# Fitting a nanobody to a CopG-family protein

A glutamate projects from one helix of the target, placing a negative charge right beside a patch of leucine, isoleucine and valine. The target is a CopG-family ribbon-helix-helix protein from Flavobacterium, and the binder was a nanobody (VHH).

Target sequence: MKTVILNVRVSEETRDALIEESSNKGISISENIRAILSNHIKEDIDEENTDFSAFANGFYNSNEFLYLITWIYDKKGQPQDNSEKHILIELKNILLRVIKDNALPKHLIEEFENVLVDLIRVINQYNPGNNQFKFCKLFENESFDYSGFSAHIASKGSITRIYI

Starting nanobody: QVQLQESGGGLVQPGGSLRLSCAASGSISNLFAMGWYRQPPGKQREWVATIFSSGSLYYADSVKGRFAISRDNAKNTVYLQMNDLKPEDTAVYYCNALQLPGDSWGQGTQVTVSS

Predicted complex (target, then binder):
Amino acid sequence: MKTVILNVRVSEETRDALIEESSNKGISISENIRAILSNHIKEDIDEENTDFSAFANGFYNSNEFLYLITWIYDKKGQPQDNSEKHILIELKNILLRVIKDNALPKHLIEEFENVLVDLIRVINQYNPGNNQFKFCKLFENESFDYSGFSAHIASKGSITRIYI
Amino acid sequence: QVQLQESGGGLVQPGGSLRLSCAASGSISNLFAMGWYRQPPGKQREWVATIFSSGSLYYADSVKGRFAISRDNAKNTVYLQMNDLKPEDTAVYYCNALQLPGDSWGQGTQVTVSS
């Protein structure tokens, strides 16, 4: 099973409670945290249709993911957008699925969150012919990390089929 | 889907502060973020702030530095602390939950900033 490292800040109270609970169970704090997170994820998956889980395993080779990435890269340096509102809503839903998938590093998930916030702003202030995105402006600190995402894609065999 | 209930709106003088609350109940499956939008009189609804389940915070430029969004996970409640309020902050404030298959919205709470 492929494993990853998650870094998270917790309060001292939470840390101390986890240490005490782990000691009482006779396991390491890492084992206890993994068990807590695994049980939480299982409960959420059980509420959702099993089709959703099967979808996530192939998502990064999907037409939906390719559509989203193509749009993000087409927007690079092109803040003006003439898309119809329903297209933007479709992109929003795809972005939500990317954020749900835990396969990407946290810093890349945060890049997609930034795009999503900008997209929701434009959807709620939708004005045909006058939509302007912020995530895609060149040389801005708040812009999507095009080079970082491209480097991540290049490092993954199955993902490298996306020609960006 | 969650059901959302806002509270904390009211009348305040310019420069004052208010704290809005939004309690979420029901199913939290596929809940990605909660946030605040506002609809000023005669204008379209506009985004204010969002807090993602990851803890990431995002603000509209117009409120950055004056408003703070936060979450109490034990209560499934999101707050909007609004400081240095201006007459242009007058609006109905709506809580939003970003979920699949569709978003959830509260009924709104009125904030009025007037002398």
């Amino acid at each position: 099973m492929k494993t990853v490292i998650l870094n998270v800040r917790v309060s001292e109270e939470t840390r101390d409670a986890l240490i005490e609970e782990s000691s009482n169970k006779g396991i390491s704090i890492s084992e206890n945290i993994r068990a807590i997170l695994s049980n939480h994820i299982k409960e959420d998956i059980d509420e959702e249709n099993t089709d959703f889980s099967a979808f996530a395993n192939g998502f990064y080779n999907s037409n939906e993911f390719l559509y989203l990435i193509t749009w993000i890269y087409d927007k690079k340096g092109q803040p003006q957008d003439n898309s119809e509102k329903h297209i933007l809503i479709e992109l929003k839903n795809i972005l939500l699925r990317v954020i749900k998938d835990n396969a990407l590093p946290k810093h890349l998930i945060e890049e997609f969150e930034n795009v999503l916030v900008d997209l929701i702003r434009v959807i709620n202030q939708y004005n045909p012919g006058n939509n302007q995105f912020k995530f895609c402006k060149l040389f801005e600190n708040e812009s999507f990390d095009y080079s970082g995402f491209s480097a991540h894609i290049a490092s993954k065999g199955s993902i490298t089929r996306i020609y960006i | 889907q969650v059901q959302l209930q806002e509270s904390g709106g009211g009348l305040v003088q310019p420069g004052g502060s208010l704290r809005l609350s939004c309690a979420a109940s029901g199913s939290i499956s596929n809940l990605f973020a909660m946030g605040w939008y506002r609809q000023p009189p005669g204008k379209q609804r506009e985004w204010v702030a969002t807090i993602f389940s990851s803890g990431s915070l995002y603000y509209a430029d117009s409120v950055k530095g004056r408003f703070a969004i936060s979450r109490d996970n034990a209560k499934n409640t999101v707050y909007l602390q609004m400081n240095d309020l201006k007459p242009e902050d007058t609006a109905v404030y709506y809580c939003n939950a970003l979920q699949l298959p569709g978003d959830s919205w509260g009924q709104g709470t009125q904030v009025t900033v007037s002398s």

All structures were computed, and effects on binding were judged by a model's score for the interface rather than measured. Numbering runs sequentially along each chain and follows no antibody scheme.

In the starting model, the binder's CDR2 loop lay against that glutamate, E113, and its neighbours L116 and V117. CDR1 and CDR3 met around target L96, while the framework reached target R121, N124 and K134. At each step a script edited the current lead, meaning the best design so far, and only a superior variant replaced it.

## The three loops and their helical partners

Step 1 made S27F+S29K in CDR1, where neither serine had a lasting contact with the target. The variant was inferior by the score, and the model could not place it reliably. Since no contact depended on either serine, the contacts do not explain the decline.

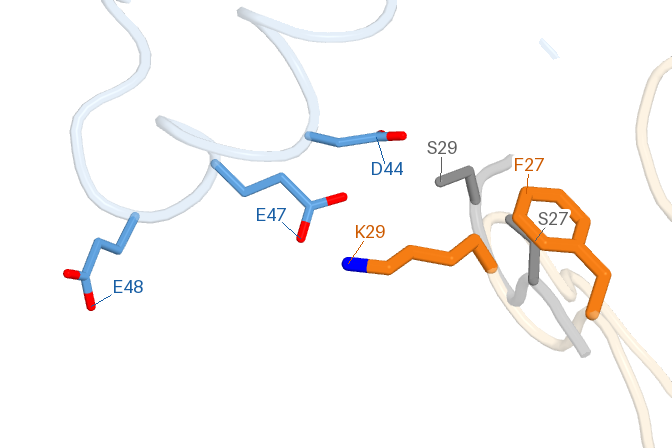
S27F+S29K with target D44, E47 and E48, showing old side chains in gray, new ones in orange and target residues in blue. Each close-up shows one of several predicted models, with close polar atoms joined by dashes; a bond that most other predictions lack is treated as absent in the text.

Step 2 combined S54K+D103L. Binder S54 had hydrogen-bonded to target E113, and binder D103 had formed a salt bridge with target K92. The result was far inferior, with no dependable pose. Disturbing two polar anchors at once probably hurt, though their shares cannot be separated.

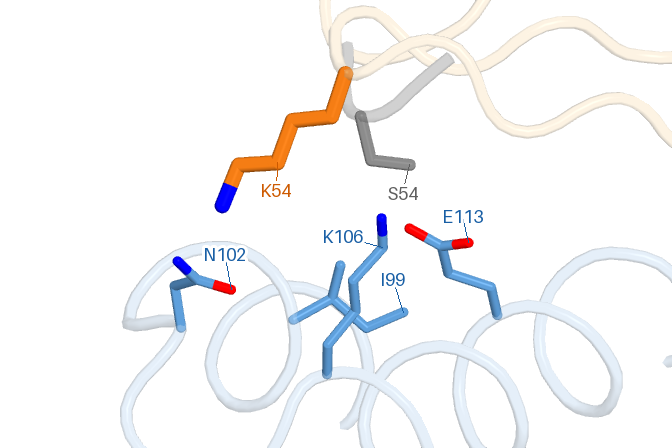
S54K with target I99, K106 and E113.

In step 3, F52N replaced the CDR2 ring that rested on target E113, L116 and V117. By the score this was greatly inferior. No clear binding arrangement emerged, presumably because a small polar amide cannot cover leucine and valine as a phenyl ring does.

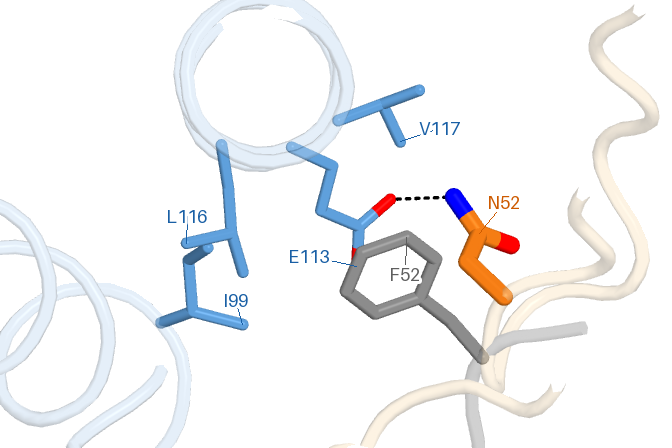
F52N with target E113, L116 and V117.

Step 4 tried S29N, at a serine that had no regular partner on the target. The score was essentially unchanged, so the starting design remained the current lead. The asparagine found no partner either, which suggests that this position lay outside the working interface.

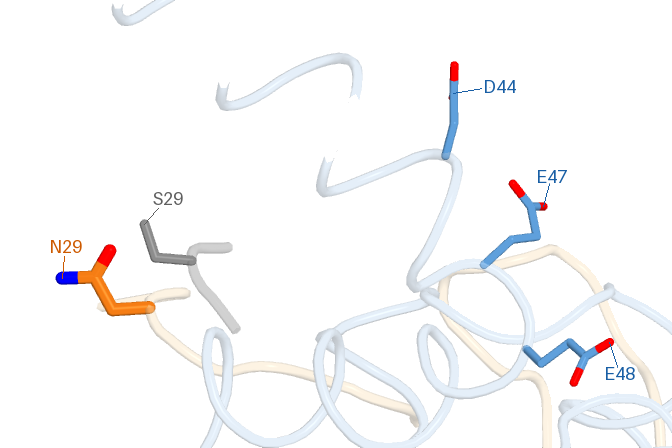
S29N with target D44, E47 and E48.

Step 5 made F32R+L100N. Both old residues had leaned on target L96, and binder F32 also touched target K100. This pair proved far inferior and left the pose unresolved. A likely reason is that charged and polar groups replaced the hydrophobic cover on L96, with the arginine also facing a positive lysine.

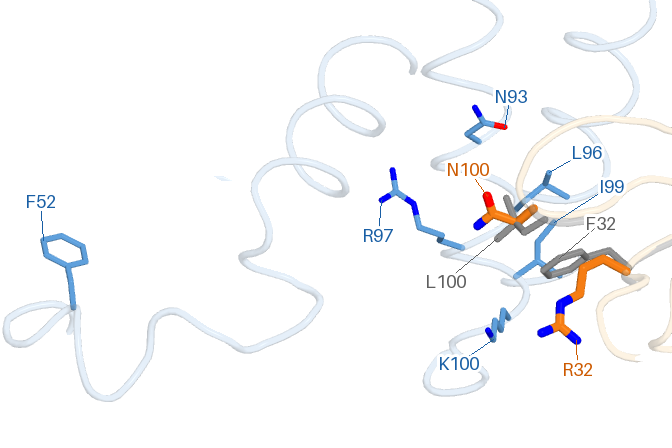
F32R+L100N with target L96, R97, I99 and K100.

Step 6, F52Y, added just a hydroxyl to the ring lying on target E113, L116 and V117. The variant was far inferior by the score, and its placement was uncertain. The site may leave no room at the ring's tip, or may bury the hydroxyl without a suitable partner. Even a conservative edit can matter greatly at a closely packed position.

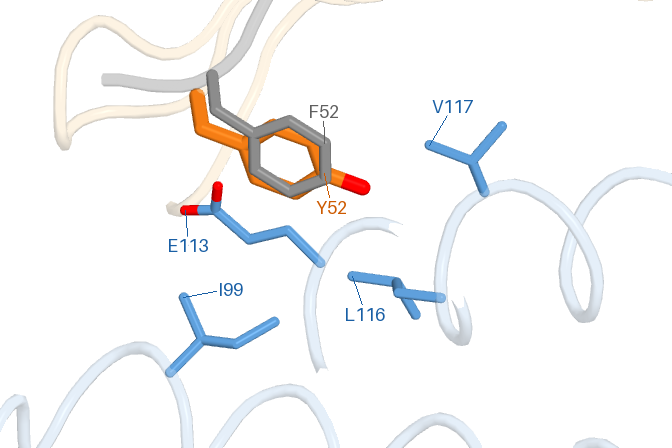
F52Y with target I99, E113, L116 and V117.

Step 7 paired S56N+L100R, changing a serine hydrogen-bonded to target E113 and a leucine against target L96. It came out much inferior, without a trustworthy pose. Arginine plausibly suited a helix bearing target R97 and K100 poorly, but the asparagine may also have contributed.

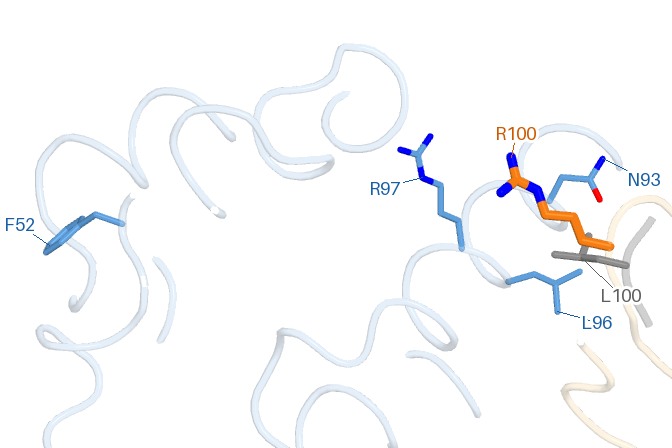
L100R with target N93, L96 and R97.

## Around target L96 and K100

Step 8, F32V, shrank the CDR1 side chain that touched target L96 and K100. It was far superior by the score and became the current lead.

The valine kept both contacts and added target I99, which binder F52 now reached too. Binder Q44 settled against target Q125, and binder N30 traded its hydrogen bond to target K100 for packing. A compact hydrophobic group apparently let the loops seat more snugly than the bulky ring had.

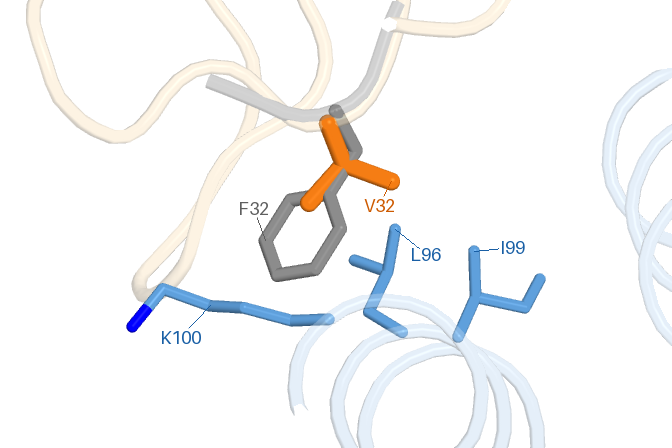
F32V with target L96, I99 and K100.

Step 9 introduced Q99D in CDR3, where the glutamine only grazed target L96. The variant scored about level with the current lead and was not kept. The aspartate formed a salt bridge with target K100, but binder Q44 and R45 lost contact with target Q125, as did binder W105 with target N124. The gain and losses may have cancelled.

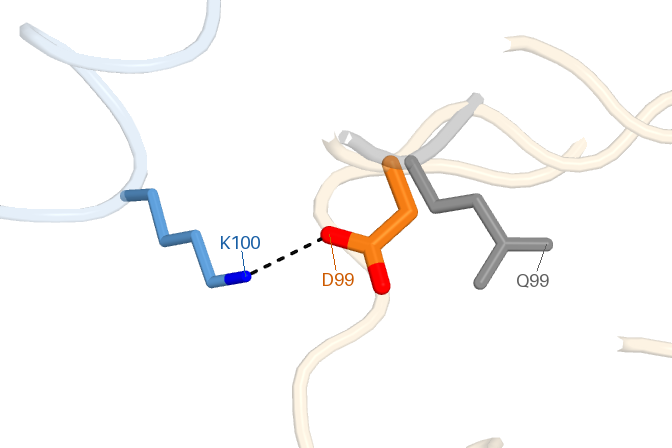
Q99D with target K100.

Step 10 made S56R+L100P. In the current lead, the serine hydrogen-bonded to target E113 and the leucine lay against target N93, L96 and R97. The pair was superior, and both edits were carried forward.

The arginine formed salt bridges with target E110 and E113, while the proline sat on target L96 and K100. Binder W47 gained contact with target I120, although contacts with target Q125 were lost. Charge pairing and a stiffer CDR3 are both plausible benefits, but neither edit was tested alone.

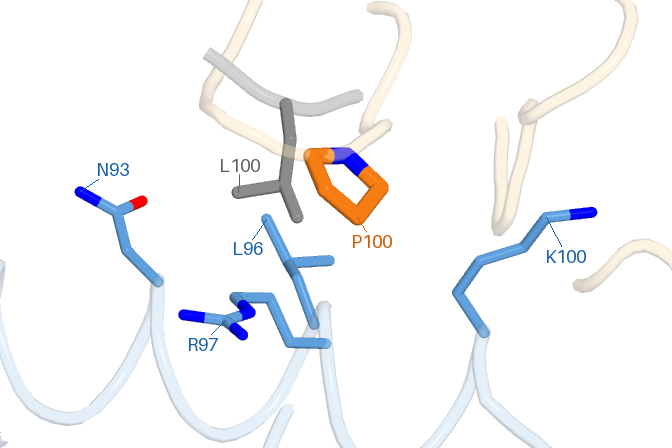
L100P with target N93, L96, R97 and K100.

## CDR2 along E113 and V117, with CDR3 and CDR1 nearby

Step 11, F52V+R56G, changed the ring on target E113, L116 and V117 and the arginine paired with target E110 and E113. By the score it was inferior. The valine reached only E113, and the glycine held no contact. Binder S53 and the backbone of S54 gained hydrogen bonds to E113, which seemingly could not repay the lost packing and salt bridges.

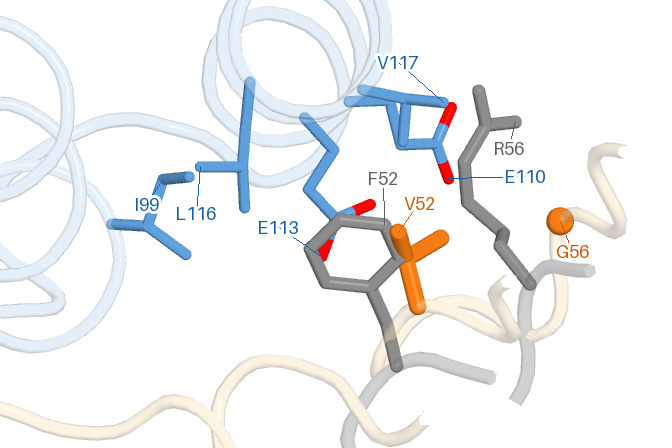
F52V+R56G with target E110, E113, L116 and V117.

Step 12 made F52R+G102R, replacing the same ring and a CDR3 glycine that brushed target N93. The variant was far inferior, and the model found no convincing pose. Although arginine could in principle pair with target E113, it would probably bring charge onto target L116 and V117. The effect of G102R was not isolated.

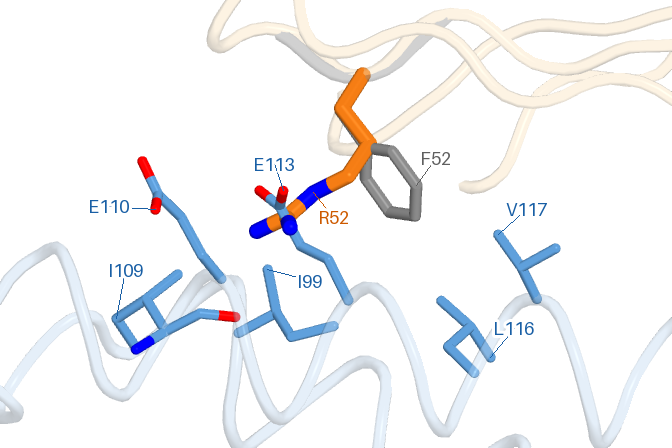
F52R, laid onto the earlier design's pose, with target E110, E113, L116 and V117.

Step 13 tested F52L alone, putting an aliphatic group where the ring met target E113, L116 and V117. Leucine was inferior by the score. It touched only E113, while binder R56 lost its salt bridge to target E110 and binder Y58 came away from target N114. Hydrophobicity alone seemed insufficient without the ring's reach and flat shape.

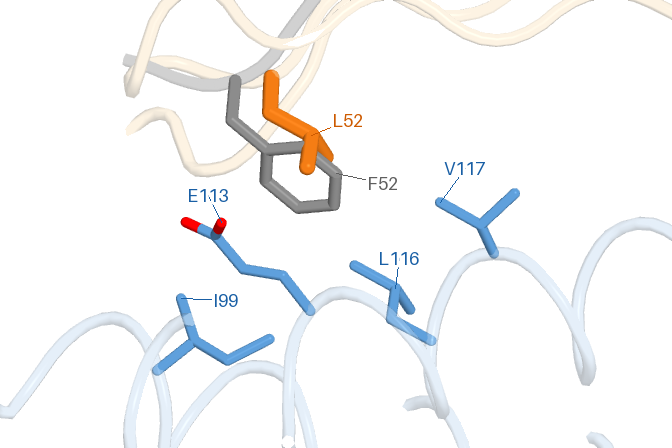
F52L with target I99, E113, L116 and V117.

In step 14, S54G+P100R altered a serine hydrogen-bonded to target E113 and the proline on target L96 and K100. The outcome was far inferior. Glycine lost the hydrogen bond, and the arginine, though still against L96, lay close to the positive charge of target R97. Repulsion would fit step 7 as well, but each time a second edit was present.

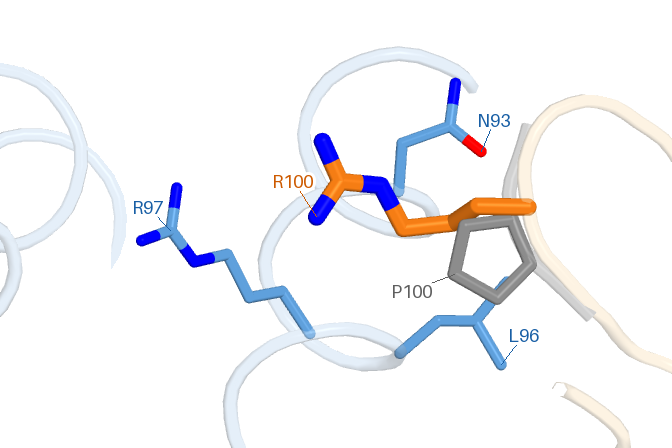
P100R, with the old binder laid onto the new pose, and target N93, L96 and R97.

Step 15 combined V32S+Y58R. The valine had contacted target L96, I99 and K100, and the tyrosine target N114 and V117. This design was greatly inferior and could not be positioned with confidence. Removing nonpolar cover from both parts of the hydrophobic patch was the likely cost.

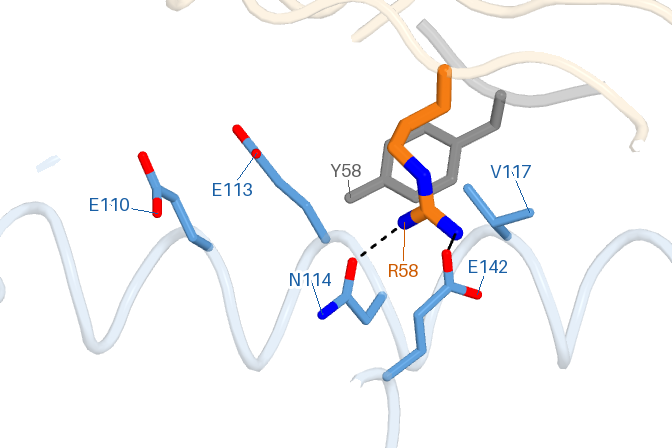
Y58R with target E110, E113, N114 and V117.

Step 16 made F52L+G102L, at the ring on target E113, L116 and V117 and the glycine skimming target N93. It was far inferior by the score. Binder L52 again reached only E113, binder L102 found no stable partner, and binder Y37 and W47 left target I120. Because F52L alone had cost less, G102L apparently added harm, perhaps by restricting a loop shape that glycine allowed.

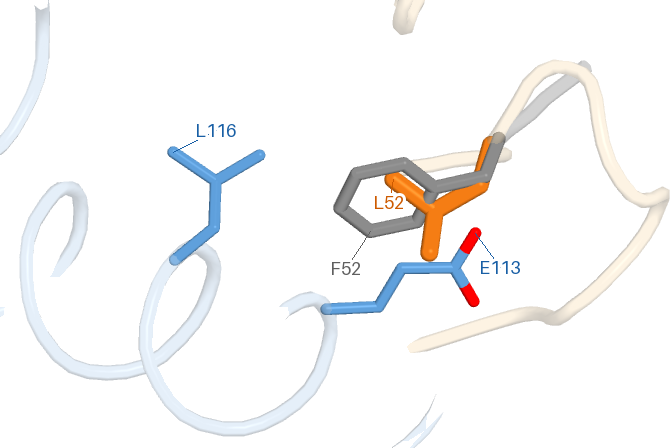
F52L, with the old binder laid onto the new pose, and target E113 and L116.

Step 17 joined Y58F+Q99D. The tyrosine had rested on target N114 and V117, and the glutamine had scarcely met target L96. Superior by the score, this variant became the current lead.

The phenylalanine stayed on V117, and the aspartate formed a salt bridge with target K100. Binder N30 and R45 gained hydrogen bonds to target K100 and N124, respectively, while binder R56 exchanged its salt bridge with target E110 for a bond to that residue's backbone. Q99D had been neutral in an earlier design, so the gain could reflect Y58F, the combination or the changed surroundings.

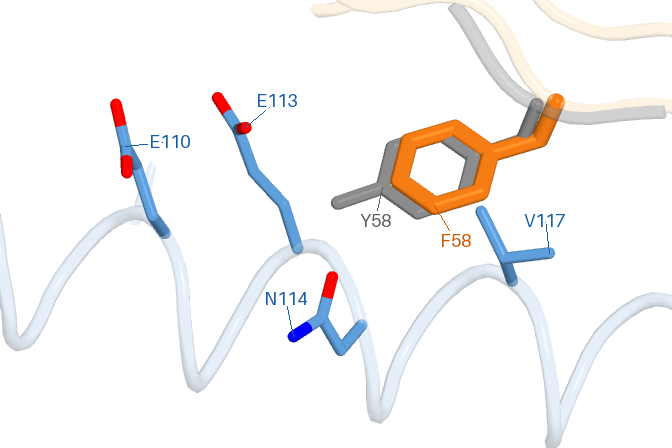
Y58F with target E110, E113, N114 and V117.

Step 18, F58I, put a branched side chain in place of the ring on target V117. The variant was inferior and was set aside. Isoleucine still touched V117, but binder Y37 and R45 lost target N124, and binder W47 lost target I120. The ring may therefore have helped position the neighbouring framework.

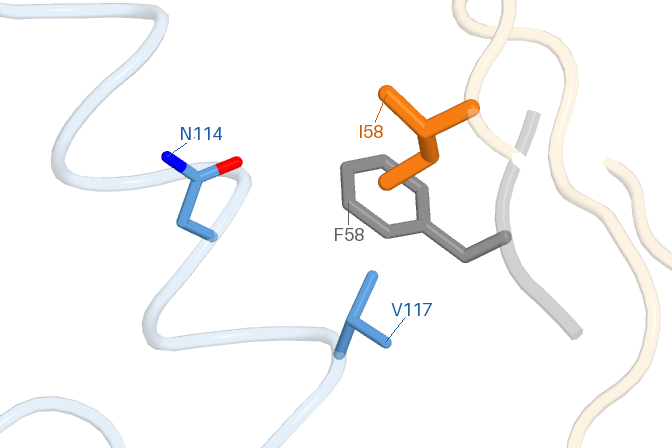
F58I with target N114 and V117.

## The whole interface

The best design came from step 17 and carried F32V+S56R+Y58F+Q99D+L100P. It was far superior to the start by the score, and its interface was predicted with confidence.

Final nanobody: QVQLQESGGGLVQPGGSLRLSCAASGSISNLVAMGWYRQPPGKQREWVATIFSSGRLFYADSVKGRFAISRDNAKNTVYLQMNDLKPEDTAVYYCNALDPPGDSWGQGTQVTVSS

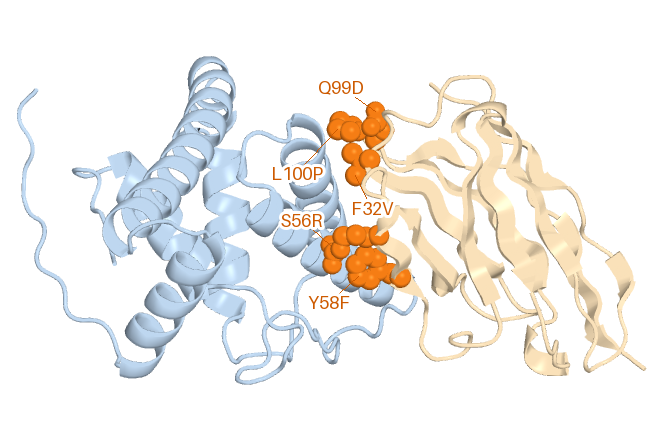
The final complex, with the target pale blue, the binder pale orange and side chains that differ from the start as orange spheres.

The predictions favored a closely fitted hydrophobic centre. Binder position 52 did best with phenylalanine over target L116 and V117, and position 32 with a compact valine against target L96 and I99. Position 58 preferred a ring to isoleucine on target V117. Binder L98 and P100 completed the cover of target L96, while framework residues Y37 and W47 covered target I120.

Around that centre, the favored design matched charges: binder R56 with target E113, binder D99 with target K100, binder D103 with target K92, and binder D61 with target K134. None of these pairs was shown to improve the score on its own.

The predictions argued most directly against replacing binder F52, even with tyrosine or leucine. With less certainty, because the edits came in pairs, they also disfavored polar residues at binder position 32, bulk at position 102, and asparagine or arginine at position 100, beside the target's L96 and R97.